# A minibinder against the flagellar protein FliL

FliL is a protein associated with the bacterial flagellar motor. The target here came from Rhodobacterales and may represent a single domain of the protein.

The site combined a strand near the target's C-terminus with an adjoining stretch of helix and loop. A 65-residue minibinder with four strands paired its third strand with the target's, while its other strands reached the surrounding surface. All structures and binding outcomes below were computed, with no affinity measurements behind them.

Target sequence: MILAPAATIAHAHETSVLPDIAFVPLEPVTITLGEVAANIHLRFTAQLEVESARKDEVTLLVPRILDVLNGYLRAVEVSELGDPNALVRLRSQMLRRIQIVTGEGRVRDLLVTEFVLN

Starting binder: MKTYKHTFKKLAIMKDGTIEFIEVEGKQIVYPDGRVEFQYKNLIPEEYENAKEIKYLDVDIEEIN

This is the structural model for those sequences.
């Protein structure tokens, strides 16, 4: 009748410390926007929130992800950036495009770490 | 000239089940001539090493001046 349940409880407690998510950093994206004479510069950095099991496969896709983001950001009009909701909208649009390229279930979120326009 | 303060609100659910509420501020300036400046820098997610999940919540945008 006597088992050693204490070891079972301790192991269950310890196994819950592994994270479900991992972060994949994106190299900085620098874009020049605007009219010929205005040369407006955008610096964008972010991390992708992914399931830990997907980290390596998403990392291999980073060059394709950066290509999509560069294409999107270069097409953004400066007037669009004047909207108070600009960053919120751009984040949503970028996340959607990333998820299309990476496929279902790989990238959970886009964590913007820098958005600097000057 | 219009200046906007952005407050991005997030929830971090930690590995031990605790929940942290995080606010990050950004600043946006729109000039009369159409120029736009934006400054948003988040903390590097080293603080999230113990996070199980991070959820974006509402964004509060307030015009200043």
């Amino acid at each position: 009748m006597i088992l050693a349940p204490a070891a079972t409880i301790a192991h269950a407690h310890e196994t819950s410390v592994l994270p479900d998510i991992a972060f994949v950093p994106l190299e900085p994206v620098t874009i020049t926007l605007g009219e010929v004479a205005a040369n407006i510069h955008l610096r964008f950095t972010a991390q992708l929130e992914v399931e830990s099991a997907r980290k390596d496969e998403v990392t291999l896709l980073v060059p394709r992800i950066l290509d999509v983001l560069n294409g999107y950001l270069r097409a953004v009009e400066v007037s669009e950036l004047g909207d108070p909701n600009a960053l919120v909208r751009l984040r949503s649009q970028m996340l959607r495009r990333i998820q299309i390229v990476t496929g279902e279930g790989r990238v959970r979120d886009l964590l913007v770490t820098e958005f600097v326009l000057n | 000239m219009k200046t906007y303060k952005h407050t991005f609100k997030k929830l971090a659910i930690m590995k031990d089940g605790t929940i942290e509420f995080i606010e990050v501020e950004g600043k946006q300036i729109v000039y009369p001539d159409g120029r736009v400046e934006f400054q948003y820098k988040n903390l590097i997610p080293e603080e999230y090493e113990n996070a199980k999940e991070i959820k974006y919540l509402d964004v509060d945008i307030e015009e200043i001046n």

Each variant carried one binder mutation and was compared with the parent sequence, meaning the best design up to that point.

## Contacts around target residues 81–84

Y4F removed the hydroxyl from a strand 1 tyrosine that rested on target P84. Predicted binding was essentially unchanged, and the parent sequence stayed. F4 still lay against P84, and binder E37 picked up target N118. The hydroxyl appeared dispensable.

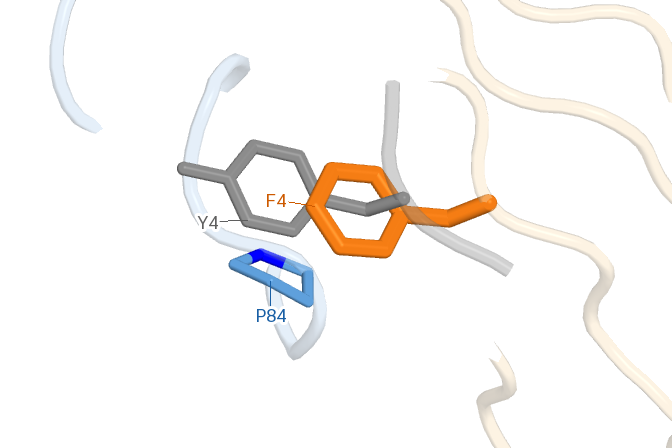
Y4F beside target P84, with the old side chain in gray, the new one in orange and target residues in blue. In every panel, a dashed line is a polar contact in that particular model; the text follows the consensus of the predictions, so the two can differ.

V36F enlarged a strand 3 valine that sat against target L81, G82 and L117. The result was a large predicted loss. The variant could not be placed confidently on the target, perhaps because a rigid ring needed more room than this spot offered.

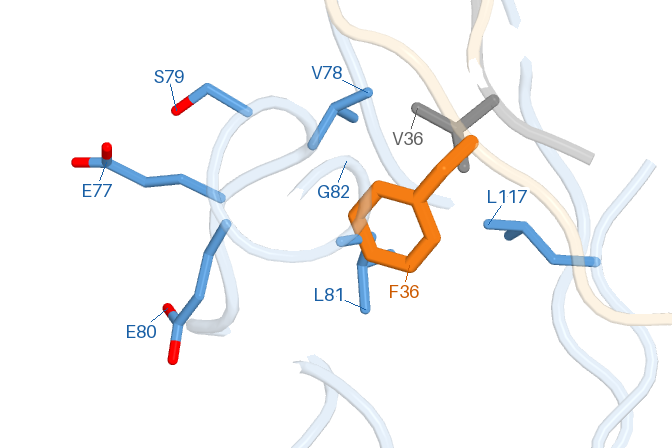
V36F laid onto the earlier design's pose, near target L81, G82 and L117.

In strand 2, Q28F replaced a glutamine that hydrogen-bonded to the backbone of target L81 and D83. This brought a large predicted loss, with no reliable binding pose. Phenylalanine cannot donate those bonds and would probably have left the target's backbone groups covered but unpaired.

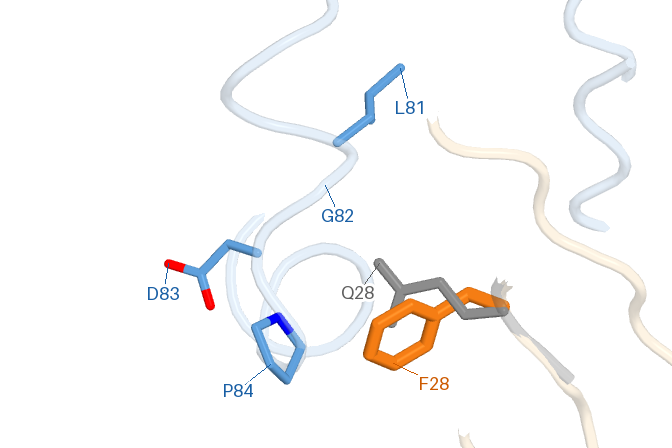
Q28F laid onto the earlier design's pose, beside target L81, G82, D83 and P84.

Y4M exchanged the ring on target P84 for a flexible chain. A loss was predicted, and the binder's placement became uncertain. Since phenylalanine had been tolerated, the proline likely favored a flat aromatic face.

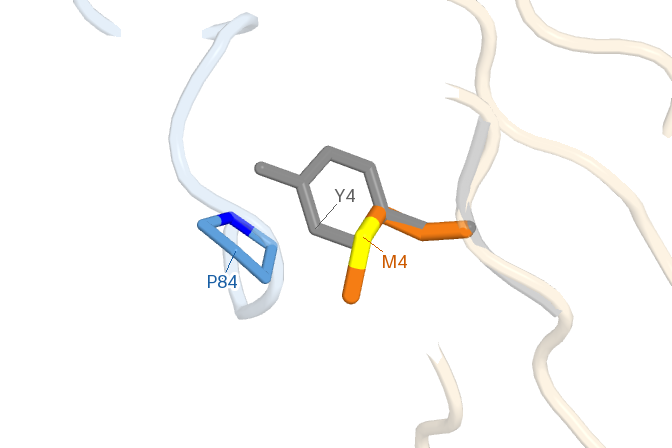
Y4M beside target P84.

## The loop after strand 3 and the flanking strands

N42K altered a loop asparagine that touched target T113 and formed a backbone hydrogen bond with it. The variant showed a predicted loss. K42 only grazed T113, and binder I54 left target F23, although binder E37 reached target N118. Asparagine readily adopts turn conformations, so it may have held the backbone in position for the bond.

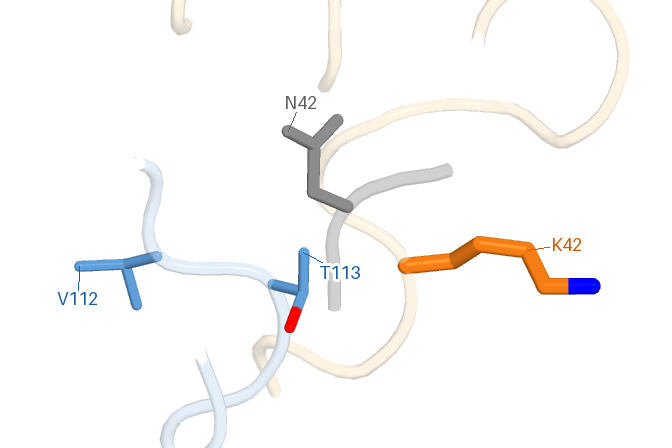
N42K beside target V112 and T113.

Farther along the loop, A51F put a ring in place of an alanine that just brushed target I21. A predicted loss followed. F51 did settle against I21, but binder Y56 lost its hydrogen bond to the backbone of target V112. The added bulk may have nudged the neighboring strand out of place.

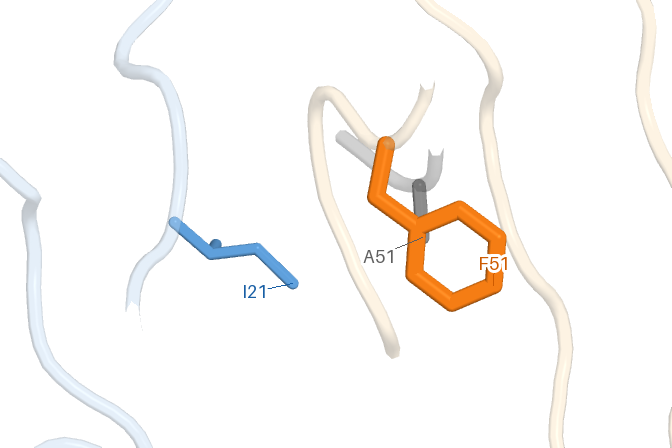
A51F beside target I21.

Y56L changed that strand 4 tyrosine, which also lay against target R91 and L111. It came out as a predicted loss. L56 made no lasting target contact and binder I54 lost target F23, while binder F38 gained target V116. Leucine probably lacked the reach of tyrosine, and it had no hydroxyl to offer.

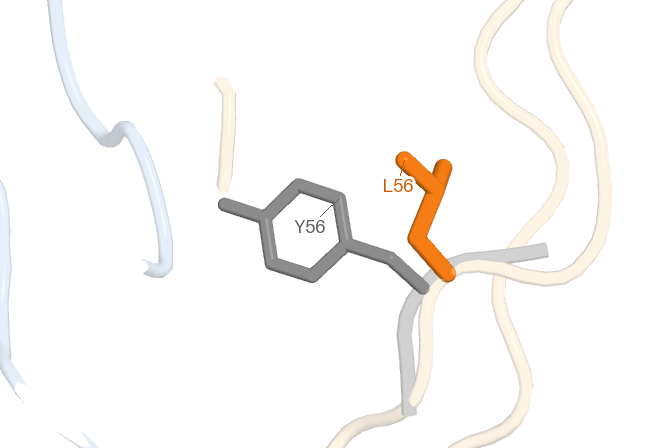
Y56L with the old binder laid onto the new pose and no target residue near enough to draw.

Q28L substituted a similarly sized nonpolar side chain for the glutamine bonded to target L81 and D83. The predicted loss was large, and no dependable pose emerged. This suggested that the trouble with phenylalanine had been the missing amide as much as any added bulk.

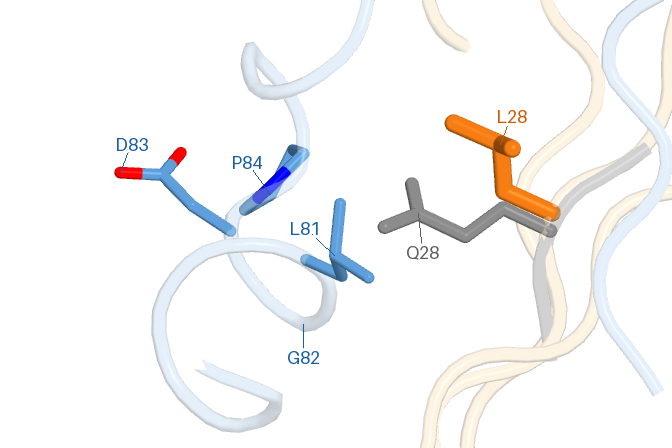
Q28L laid onto the earlier design's pose, beside target residues L81 to P84.

Y56I placed a branched side chain where tyrosine met target R91, L111 and V112. The calculation returned a loss. I56 kept L111 but neither reached R91 nor bonded to V112. Like leucine, it seemed too short to do the tyrosine's work.

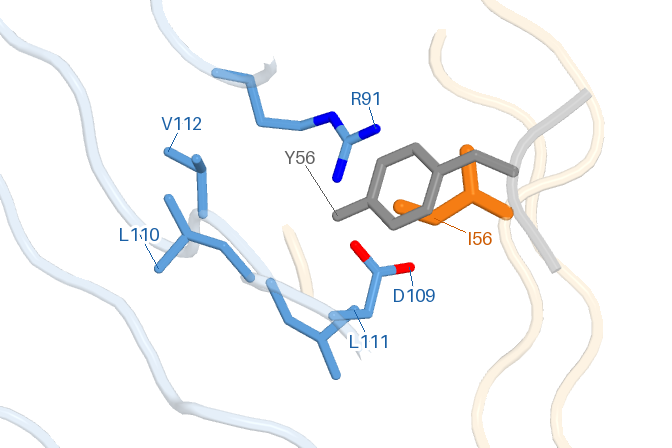
Y56I near target R91, L111 and V112.

## The paired strand and its surroundings

Y40F removed the hydroxyl from a strand 3 tyrosine that contacted target L87, V112 and F115 and paired with the F115 backbone. It produced a large predicted gain and became the parent sequence. F40 retained L87, F115 and the backbone bond, but let go of V112. Binder Y56 also lost target R91 and L111, and binder E53 lost its salt bridge to target R108.

The contacts alone therefore did not explain the gain. One plausible reason is that burying a hydroxyl among nonpolar side chains had been costly, and phenylalanine avoided that cost.

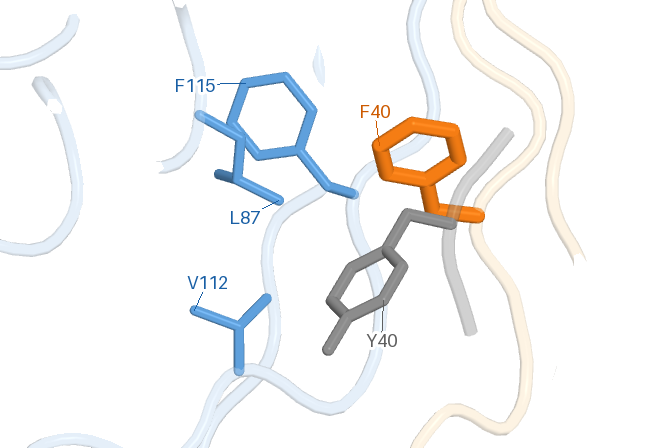
Y40F among target L87, V112 and F115.

Q28N kept the amide that bonded to target L81 and D83 but shortened its side chain by one carbon. A large loss was predicted. N28 found no stable partner, binder V36 left target G82, and binder I54 left target F23. Binder Y56 regained its original contacts without rescuing the variant. Position 28 apparently needed both the amide and the length of glutamine.

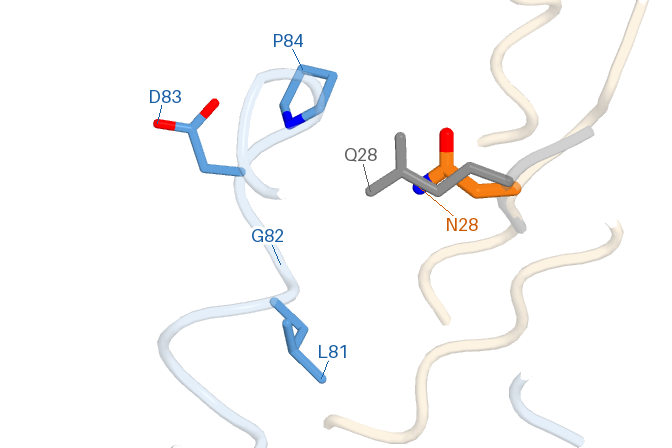
Q28N beside target residues L81 to P84.

L43P changed a loop leucine that leaned on target V112 and T113 and shared a backbone hydrogen bond with T113. The outcome was a large predicted loss. P43 scarcely reached T113, binder I44 lost target L111, and contacts along strand 3 rearranged. Proline has no backbone NH and restricts the chain's shape, either of which could have broken the pairing.

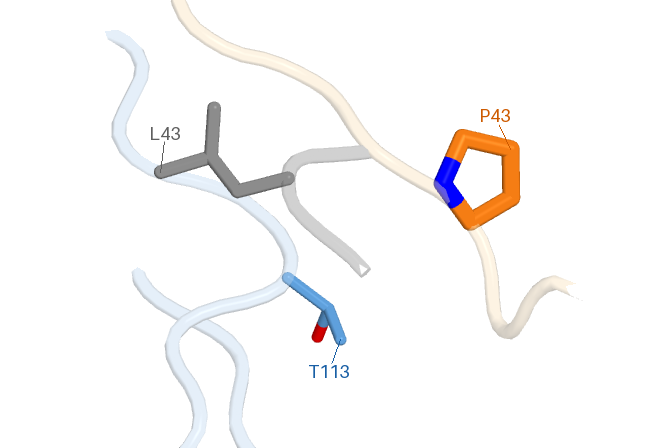
L43P beside target T113, with the old binder laid onto the new pose.

F38I trimmed a strand 3 residue that touched target L81, F115, V116 and L117 and paired with the L117 backbone. With a predicted gain, this variant took over as the parent sequence. I38 kept F115, L117 and the backbone bond while giving up L81 and V116. Meanwhile binder H6 reached target P84, binder V36 reached target V78, and binder Q28 added a bond to the backbone of target G82. The smaller, strand-favoring side chain may have let the sheet settle closer to the target.

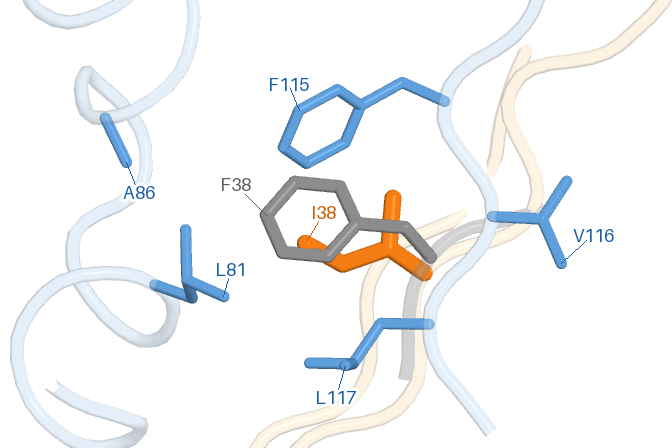
F38I among target L81, F115, V116 and L117.

V36M lengthened the valine now surrounded by target V78, L81, G82 and L117. It registered a predicted loss. M36 touched the same residues, but binder Q28 lost its bond to the backbone of target D83. As with phenylalanine, a longer side chain may have crowded this spot, here disturbing the nearby glutamine.

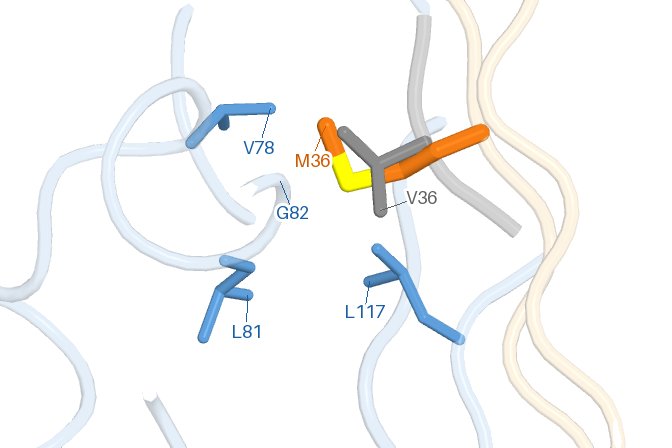
V36M among target V78, L81, G82 and L117.

## The rim and center of the interface

E49L replaced a glutamate in the binder's loop that had no consistent target contact. A gain was predicted, and the mutation joined Y40F and F38I in the parent sequence. L49 rested on target Q47, probably covering the nonpolar part of that side chain more readily than a charged residue could.

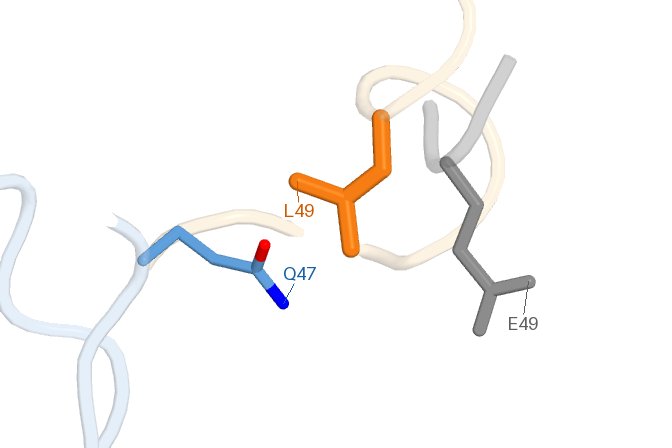
Binder mutation E49L beside target Q47.

F40E introduced a charge where phenylalanine met target L87 and F115 and paired with the F115 backbone. The variant suffered a large predicted loss. The binder shifted, leaving E40 against target L87 and V112 without the F115 pairing. Binder H6 lost target P84 and binder Q28 lost its bond to target G82, though binder V59 gained target V88. This fitted the idea that the pocket disfavored polar groups.

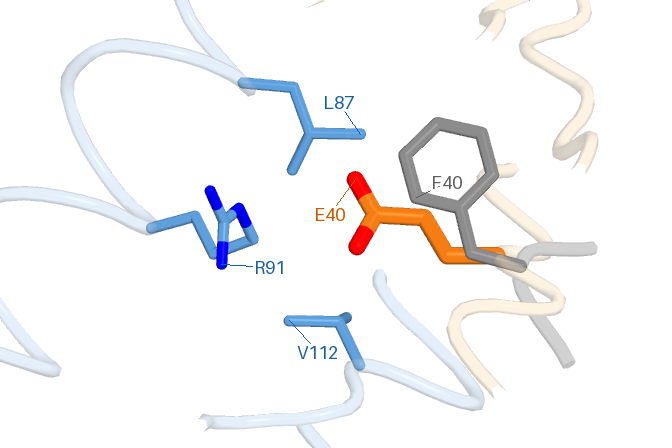
F40E near target L87, R91 and V112, with the old binder laid onto the new pose.

V36I added one carbon to the valine against target V78, L81, G82 and L117. There was neither a clear predicted gain nor a loss, so valine remained. I36 held those contacts and also touched target S79. A compact, beta-branched residue seemed to fit where methionine and phenylalanine had not.

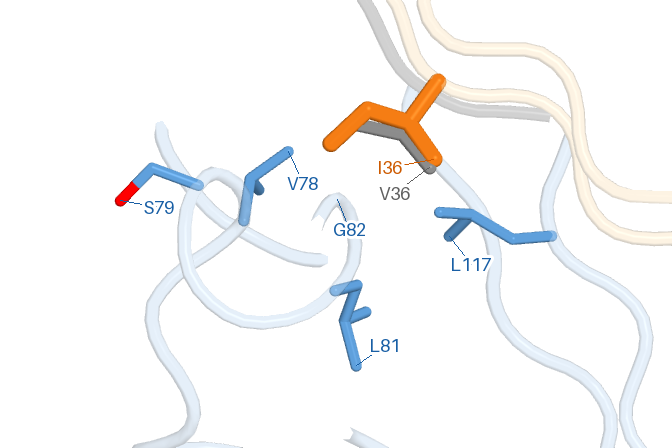
V36I among target V78, S79, L81, G82 and L117.

E37L changed a strand 3 glutamate that only skimmed target L117. Predicted binding stayed level, and the mutation was not kept. L37 lay against target N118, at the end of the chain, where a contact may have been too exposed to matter.

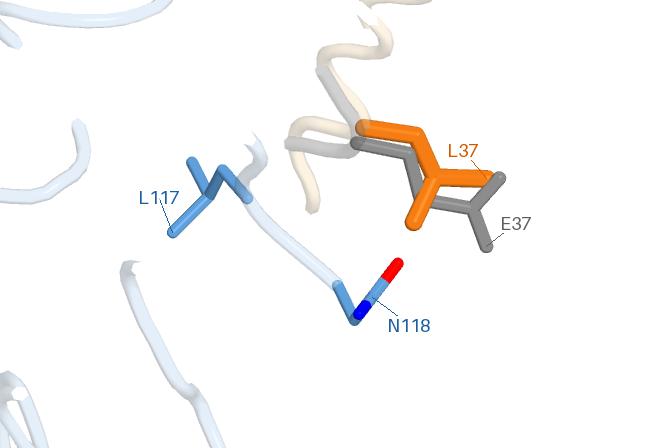
E37L beside target L117 and N118.

K52L swapped a strand 4 lysine in marginal contact with target L18 and I21. The prediction hardly moved, and the parent sequence stood. L52 met target L18, while binder E53 formed a salt bridge with target R108 but also approached the like-charged target E49. These effects may have offset one another.

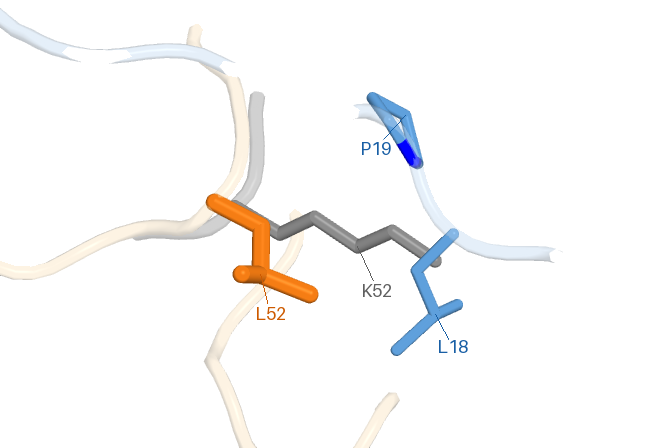
K52L beside target L18 and P19.

## The resulting interface

The best design carried F38I, Y40F and E49L. It showed a large predicted gain over the starting binder, and its interface was modelled with confidence.

Final binder: MKTYKHTFKKLAIMKDGTIEFIEVEGKQIVYPDGRVEIQFKNLIPEEYLNAKEIKYLDVDIEEIN

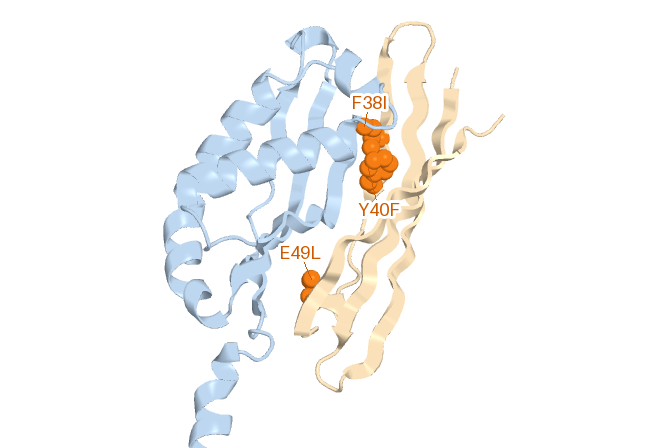
The final complex, with the target in pale blue, the binder in pale orange and the side chains changed from the start as orange spheres.

The predictions favored a binder whose backbone paired with target L117, F115 and T113 through I38, F40, N42 and L43. Along this strand, they preferred valine or isoleucine at binder position 36, isoleucine over phenylalanine at 38, and a ring without a hydroxyl at 40, facing target L87 and F115. Beside it, binder Q28 supplied an amide long enough to reach the backbone of target residues 81–83, and none of the replacements tried came close. At the rim, the models favored an aromatic residue at binder position 4 against target P84, leucine at 49 against target Q47, and tyrosine at 56 near target R91.

The predictions argued against long or bulky side chains at binder position 36, polar groups at 40, lysine at 42, proline at 43 and a ring at 51. Extra nonpolar contact at 37 or 52 brought no predicted benefit, so the fit of the paired strand and its neighboring hydrogen bonds appeared to matter more than simply touching more of the target.